# Side-chain swaps in a minibinder against an LEA-2 domain protein

The target is the late embryogenesis abundant protein LEA-2 subgroup domain-containing protein from Pentapetalae, possibly a single domain of it.

Target sequence: MSQVFSKSPEHFLAFIFLIWLTLHPAKPQFALREADIYQLSLSGTHLLNSSIQFTLLSRNPNKKVGIYYDELQAFAAYKGQQITFYSFLPPFYQGHEESNLLTTSLQGTGLPVALSFGYEVEHDQTAGRIVLNLKVNGKLRWKVGTWVSGRYRFNVNCVSVMSFGPNAPTAPLSSNQAAQCSTAV

Starting minibinder sequence: MIEKYYEMLIKALKKDRKEFQELLTKILKELFKTYSEEEALELYRMVKRYALKNGYDDLKIFVKIR

This is the structural model for those sequences.
């Protein structure tokens, strides 16, 4: 006996499904560890000058899949409006279960912002808190052994809640909270 | 020990930016191995603070830590 039953369509589909489960790469993890505002000031009523640095911890949770990061562009946003130019991180490879500590320095000069921007920032300063988003968009490739995938888009959104000290209204802000970022691939 | 690493980093920053970046990478990797993440980040914050106060450009790190 008895090889008679080995080829039913249901067993083949289960096998394919199990292969897919084991080969589906887990998305990279990003966490925001530091955020610093060095400048956030208006020239006139609506032209923004900004200088902001974010420090990220990136982790590849995959045990058998590496990640080539081919394109990474980052910018900061405040209440849905972009407040820095795009900045590019260099491409890099992240191996199995590896972590990287990354910084991105974001700057904007003369960026047009909504006329309400000054009032909104002033209200946040008075409340002692400001919320910024770090957005990272890019393309990655999965690596399994000698095989390398095509390019996949990925997006990271980190929320930074930053507090003002009572005695430092004009000093650079630092993040008081580490934040886990959302990642979509 | 962290104070010694800080002094080394500041000395390197004043001398050569490339040497500083290599040294920063090396020290941070060692600190992540032997100390908490928070202690390693504190050293980085101290160096950033000095650099900003003394007119050096924003520092960048790209360090494999695990």
């Amino acid at each position: 006996m008895s090889q008679v039953f080995s080829k039913s369509p249901e067993h083949f589909l289960a096998f394919i499904f199990l292969i897919w489960l084991t080969l589906h790469p887990a998305k990279p993890q990003f966490a925001l560890r530091e955020a610093d505002i060095y400048q956030l000031s208006l020239s006139g009523t609506h032209l923004l000058n900004s200088s902001i640095q974010f420090t990220l911890l990136s982790r590849n949770p995959n045990k058998k899949v590496g990640i080539y990061y081919d394109e990474l562009q980052a910018f900061a946003a405040y209440k849905g409006q972009q407040i820095t130019f795009y900045s590019f991180l260099p491409p890099f490879y992240q191996g199995h279960e590896e972590s990287n500590l990354l910084t991105t320095s974001l700057q904007g000069t003369g960026l047009p912002v909504a006329l309400s921007f000054g009032y909104e920032v002033e209200h946040d300063q008075t409340a002692g808190r400001i919320v910024l988003n770090l957005k990272v968009n890019g393309k990655l490739r999965w690596k399994v052994g000698t095989w390398v995938s095509g390019r996949y888009r990925f997006n990271v959104n980190c929320v930074s809640v930053m507090s003002f000290g009572p005695n430092a209204p004009t000093a650079p802000l630092s993040s008081n909270q580490a934040a886990q970022c959302s990642t979509a691939v | 020990m962290i104070e010694k690493y800080y002094e080394m980093l500041i000395k390197a920053l004043k001398k050569d930016r490339k040497e500083f970046q290599e040294l920063l990478t090396k020290i941070l990797k060692e600190l992540f191995k032997t100390y908490s993440e928070e202690e390693a980040l504190e050293l980085y914050r101290m160096v950033k603070r000095y650099a900003l106060k003394n007119g050096y450009d924003d520092l960048k790190i790209f360090v494999k830590i695990r």

All structures here are computed, and every effect on binding is a prediction drawn from them, not a measurement.

## Trial 1: K64N

K64, on the binder's strand, forms a salt bridge with target E98. Swapping it for asparagine leaves predicted affinity about the same, so the starting sequence remains the working design. N64 hydrogen bonds to E98, suggesting that a neutral polar partner can stand in for the charge.

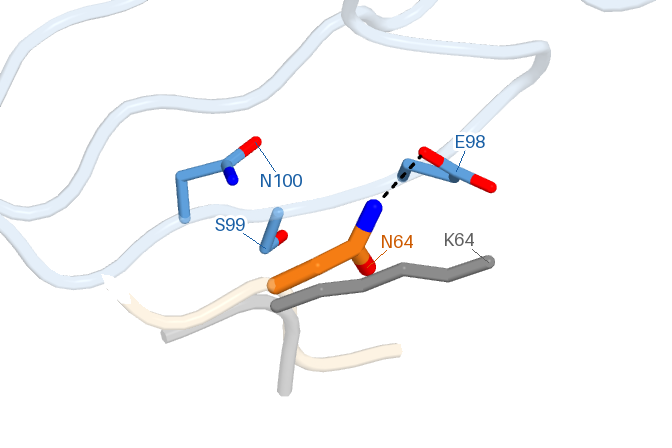
K64N, with the old side chain in gray, the new one in orange, and target E98, S99 and N100 in blue. Only one of the repeated predictions is pictured each time, with dashes for its possible hydrogen bonds; the description keeps to bonds found in a majority of the models.

## Trial 2: Y44F

Y44, in binder helix 3, only grazes target T55 and T103. Removing its hydroxyl is computed to be neutral, and the swap is not kept. F44 rests against T103, while binder K60 gains a hydrogen bond to the backbone of target F88. The hydroxyl seems dispensable here.

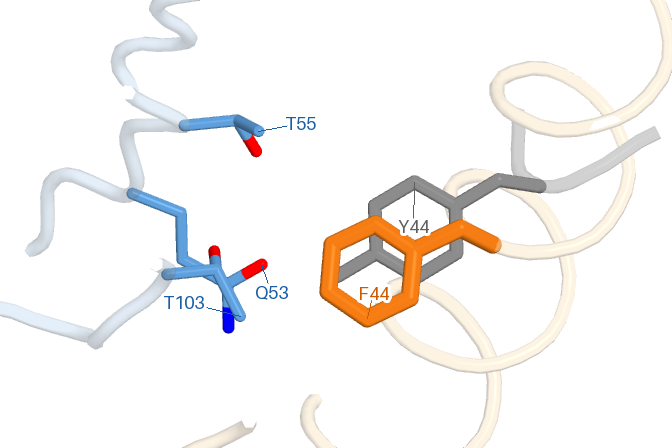
Y44F beside target Q53, T55 and T103.

## Trial 3: K60N and F62V

On the binder's strand, K60 scarcely reaches target T103, while F62 lies against target L89, P90, F92 and L102. With asparagine and valine in their places, predicted affinity is higher, and both swaps enter the working design.

N60 hydrogen bonds to target S87 and the backbones of F88 and S105. V62 contacts target P90, F92, N100 and L102, and the backbone of binder L59 gains a hydrogen bond to T103. Smaller side chains may let the strand settle more closely, though neither swap can be credited alone.

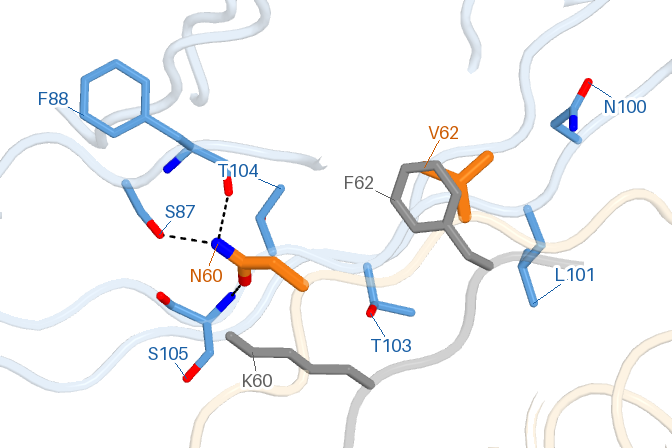
K60N and F62V among target S87, F88, N100, L101 and T103 to S105.

## Trial 4: Y44Q

Binder Y44 now touches target L101 and T103 and hydrogen bonds to T103. Glutamine makes little difference to predicted affinity, so tyrosine stays. Q44 preserves the hydrogen bond but not the ring's packing. Binder L59 also loses its bond to T103, but new contacts from binder K48, N60 and V62 may compensate.

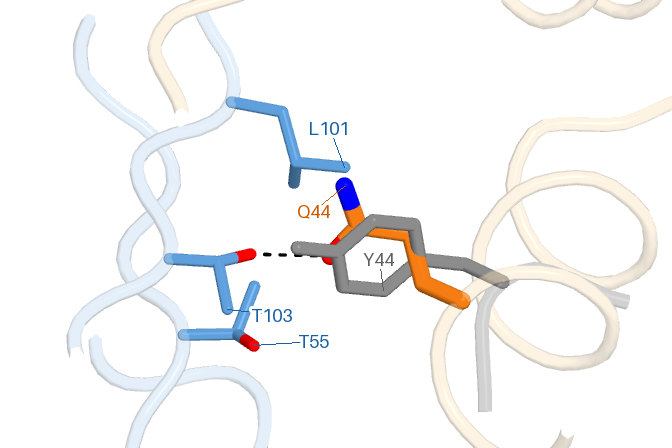
Y44Q with target T55, L101 and T103.

## Trial 5: E37R

E37, in binder helix 3, makes a salt bridge with target R33. Reversing its charge is computed to be unfavorable, and glutamate stays. The variant cannot be placed reliably on the target, so its contacts are unknown. Repulsion between the two arginines is a plausible cause.

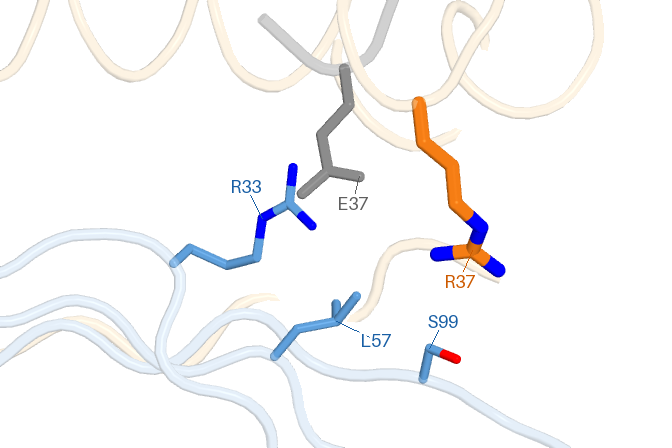
E37R near target R33, L57 and S99.

## Trial 6: N60I and I65F

Binder N60 hydrogen bonds to target S87, F88 and S105. Farther along the strand, I65 touches target L57, S99 and N100 and pairs with the S99 backbone. With isoleucine and phenylalanine swapped in, predicted affinity is lower, and both are dropped.

No dependable bound arrangement emerges. Isoleucine cannot make asparagine's side-chain hydrogen bonds, and phenylalanine may be too bulky. Either could be responsible.

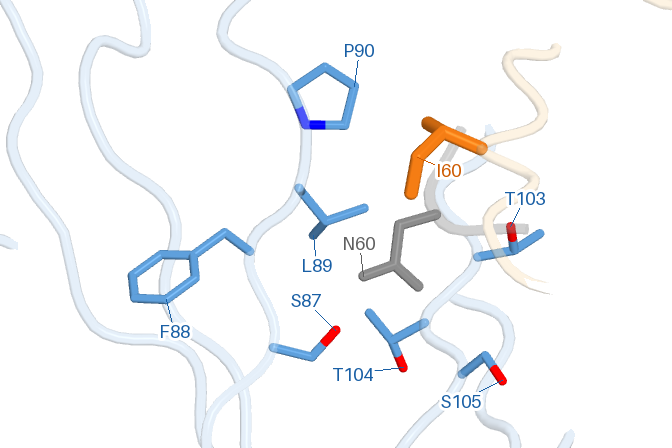
N60I, laid onto the earlier design's pose, with target S87 to P90 and T103 to S105.

## Trial 7: K26E

K26, in binder helix 2, has no consistent contact with the target. Swapping it for glutamate is computed to be neutral and is not carried forward. E26 likewise finds no steady partner, which probably explains the tolerance, although binder L41 loses contact with target R33.

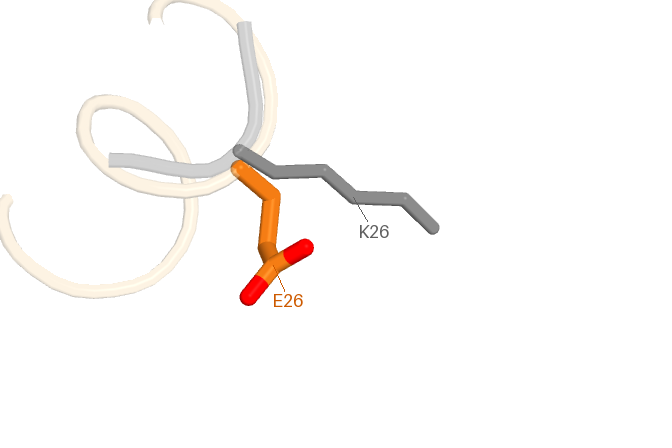
K26E, with no target residue near enough to draw.

## Trial 8: R66T

R66 ends the binder's strand and pairs backbone to backbone with target S99. Predicted affinity holds steady with threonine, and the working design keeps arginine. T66 touches S99 and hydrogen bonds to its backbone, while binder V62 loses contact with target L102. Holding S99 may matter more than which residue does so.

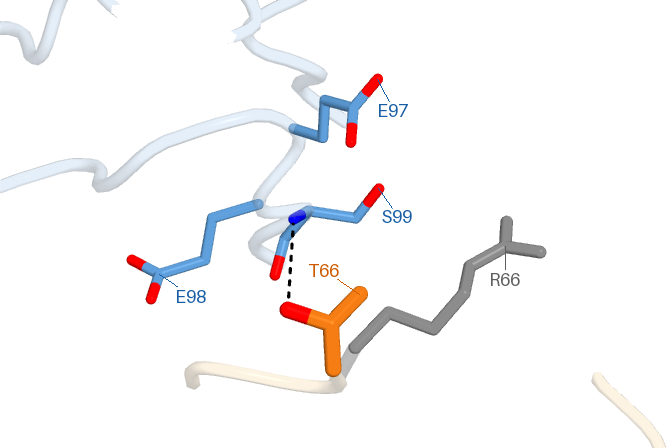
R66T alongside target E97, E98 and S99.

## Trial 9: V62K

Binder V62 sits against target P90, F92, N100 and L102. Lysine here is computed to be unfavorable, so valine remains. The variant's placement is too uncertain to assign contacts. This largely nonpolar patch probably offers little to repay the cost of pulling a charged group out of water.

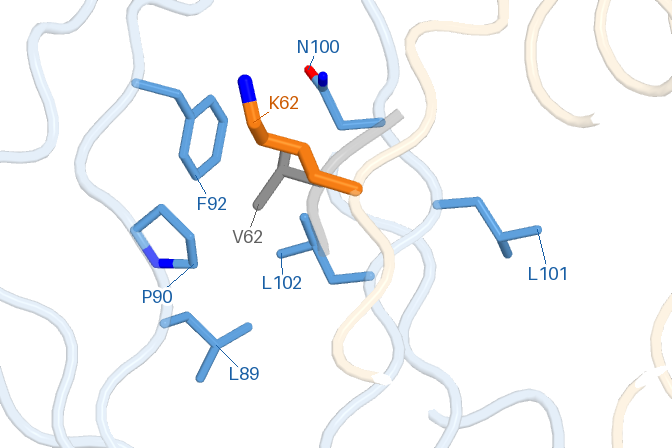
V62K facing target L89, P90, F92 and N100 to L102.

## Trial 10: D57N

D57, in the loop before the binder's strand, just brushes target S105. Predicted affinity is higher with asparagine, which joins the working design.

Binder N57 and L59 both gain backbone hydrogen bonds to S105, and binder N60 trades its bond to target F88 for one to T104. Removing the negative charge may let the loop lie closer to the target's strand.

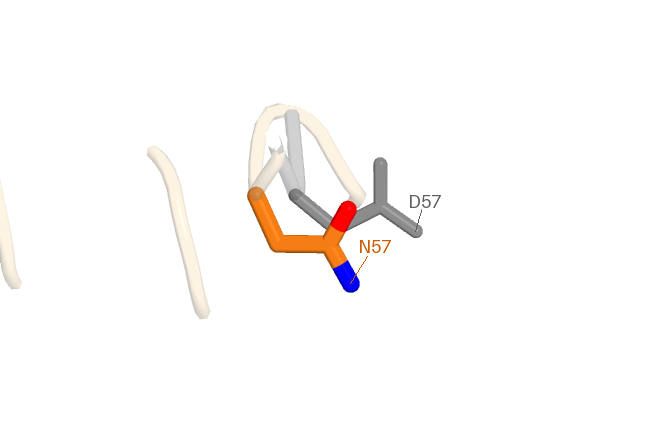
D57N, with the old binder laid onto the new pose and no target residue near enough to draw.

## Trial 11: V62E and R66G

Binder V62 now contacts target L89, P90, F92 and N100. Binder R66 lies along target E97 to S99 and hydrogen bonds to the backbones of H96 and E97. Swapping in glutamate and glycine is computed to be unfavorable, and neither is kept.

E62 touches target F92 and L102 and hydrogen bonds to N100, while G66 only pairs with the S99 backbone. A charge on the nonpolar patch may again be costly, but losing arginine's contacts could also contribute.

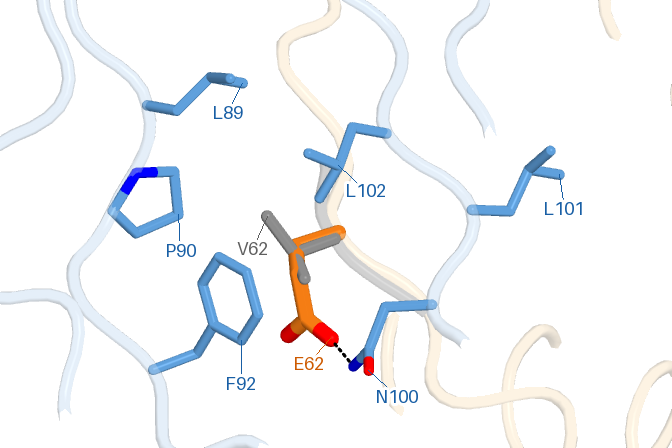
V62E with target L89, P90, F92 and N100 to L102.

## Trial 12: K64N and I65V

Binder K64 rests against target E98 in a salt bridge, and its neighbor I65 touches target L57, S99 and N100. With asparagine and valine, predicted affinity is higher, and the working design takes both.

N64 hydrogen bonds to E98. V65 keeps the S99 backbone pairing and touches S99 and N100, but not L57. K64N alone was neutral in an earlier background, which hints at a role for valine or the combination. The contacts do not explain the gain.

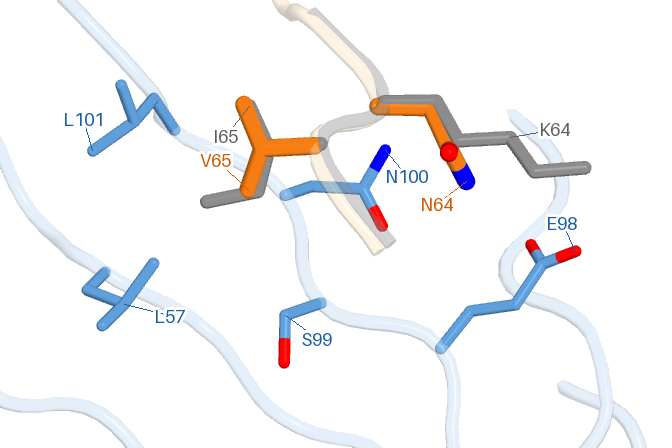
K64N and I65V near target L57 and E98 to L101.

## Trial 13: L52Y

L52, in binder helix 3, leans on target Y38. The swap to tyrosine is computed to be strongly favorable and is carried forward. Y52 contacts the same residue, so no new partner accounts for so large an effect. Its broad aromatic ring may simply fit against Y38 better than leucine does.

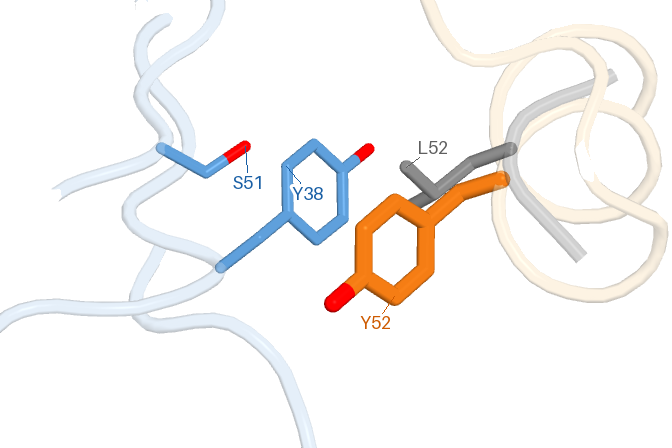
L52Y beside target Y38 and S51.

## Trial 14: E37D

Binder E37 still pairs with target R33. Shortening it to aspartate leaves predicted affinity essentially unchanged, and glutamate is retained. D37 forms the same salt bridge. Taken with E37R, this suggests that the sign of the charge matters more than side-chain length.

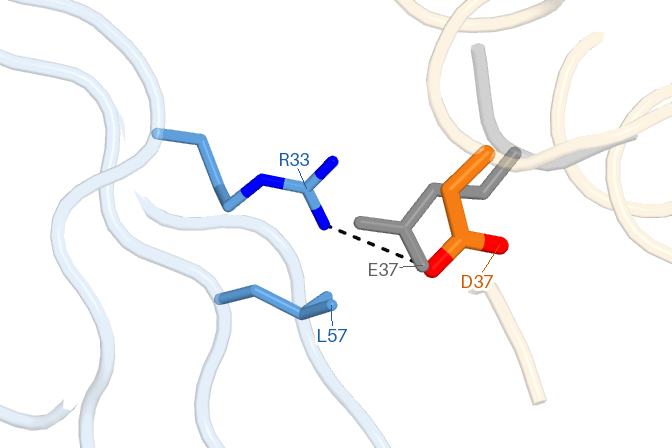
E37D with target R33 and L57.

## Trial 15: K48L

K48, in binder helix 3, makes a salt bridge with target E34 and a hydrogen bond to T55. Predicted affinity is higher with leucine, and the working design adopts it.

L48 nestles against target T103. Binder R49 picks up a salt bridge with E34, binder Y52 hydrogen bonds to target S51, and binder F32 meets target L101, though binder Y44, V62 and V65 lose some packing. Leucine may suit the threonine's methyl group, while R49 takes over the charge pairing.

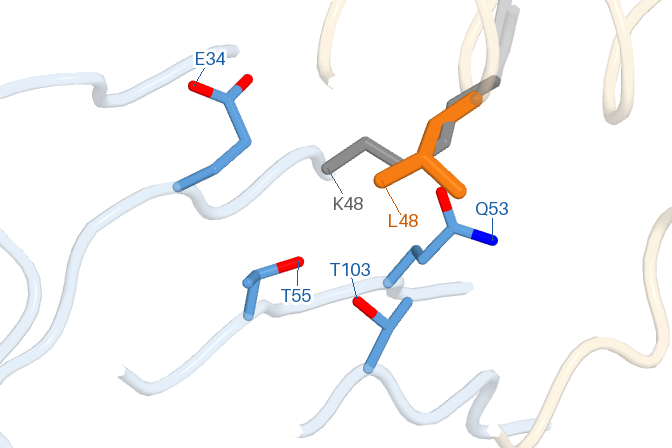
K48L among target E34, Q53, T55 and T103.

## Trial 16: R45L and N64Q

R45, in binder helix 3, lies against target E34 in a salt bridge. Binder N64 hydrogen bonds to target E98 and the S99 backbone. Swapping in leucine and glutamine is computed to be neutral, and neither is adopted.

L45 still touches E34, and Q64 touches and hydrogen bonds to E98. Binder R49 loses a salt bridge with target D36, while binder V63 gains contact with target L101. Added packing may offset the lost polar contacts.

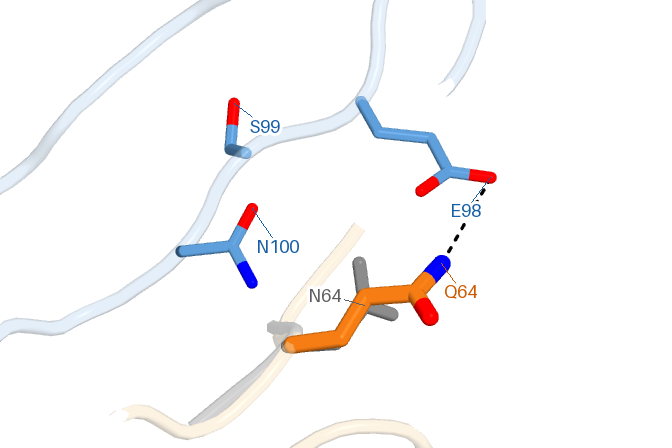
N64Q next to target E98, S99 and N100.

## Trial 17: R45H and V63M

Binder R45 pairs with target E34, and V63, on the binder's strand, bonds backbone to backbone with target L101. With histidine and methionine, predicted affinity hardly moves, so the working design stands.

H45 touches E34 without a salt bridge, and M63 keeps the backbone bond while adding contact with L101. The R45 salt bridge again appears replaceable, although the accompanying swap could mask a cost.

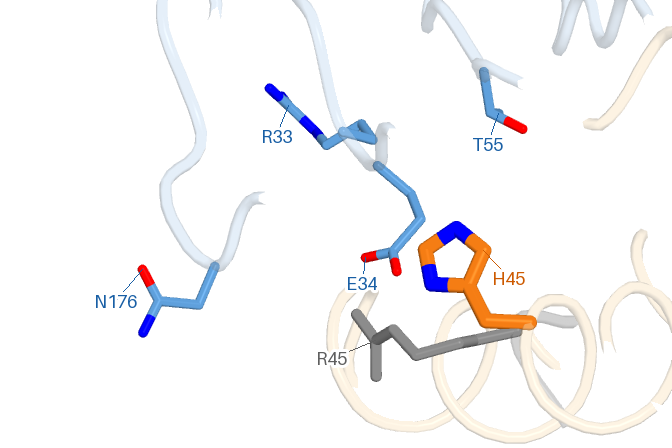
R45H near target R33, E34, T55 and N176.

## Trial 18: F32L and N64I

F32, in binder helix 2, touches target L101, while binder N64 hydrogen bonds to target E98 and S99. With leucine and isoleucine swapped in, predicted affinity is much lower, and both are discarded.

L32 has no lasting target contact, and I64 meets E98 without hydrogen bonding. Binder N60, I61 and V63 gain some packing, but N60 loses its bond to target S105. The cost may come from losing the ring, from setting a nonpolar group beside E98, or from both.

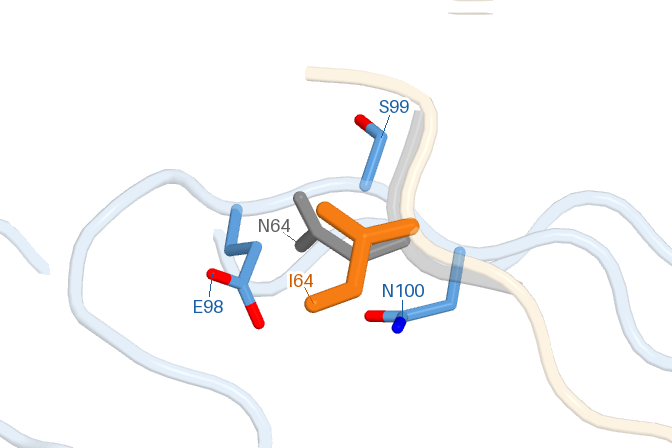
N64I with target E98, S99 and N100.

## The final design

The best design is the one from trial 15, carrying K48L, L52Y, D57N, K60N, F62V, K64N and I65V. Its predicted affinity is much higher than the starting design's, and its interface is modeled with confidence.

Final sequence: MIEKYYEMLIKALKKDRKEFQELLTKILKELFKTYSEEEALELYRMVLRYAYKNGYNDLNIVVNVR

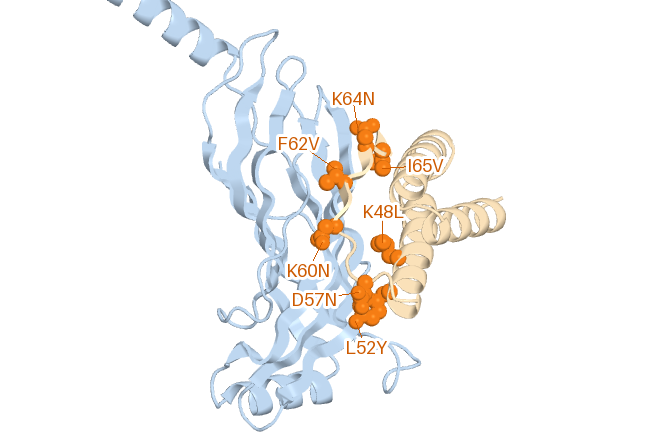
The final complex, with the target in pale blue, the binder in pale orange, and side chains that differ from the start as orange spheres.

## What this target wants from a binder

The predictions favor a binder strand whose backbone pairs with target S99, L101, T103 and S105. Along this stretch of the binder, they favor neutral asparagine at 57, hydrogen-bonding side chains at 60 and 64, and compact nonpolar ones at 62 and 65, with 62 facing target P90 and F92. Much of the strand evidence comes from paired swaps.

On the binder's helices, the clearest predicted gain is tyrosine at 52, against target Y38. The models also favor leucine at 48 against target T103 and an acid at 37 opposite target R33. Binder R49 pairs with target E34 and D36, while binder F32, L41 and Y44 cover target L101. Binder positions 26, 44, 45 and 63 appear more tolerant.

The predictions argue against a positive charge at binder position 37, and against lysine, and possibly any charge, at 62. They also disfavor the paired swaps that trade asparagine at 60 or 64 for isoleucine while enlarging 65 or removing the ring at 32.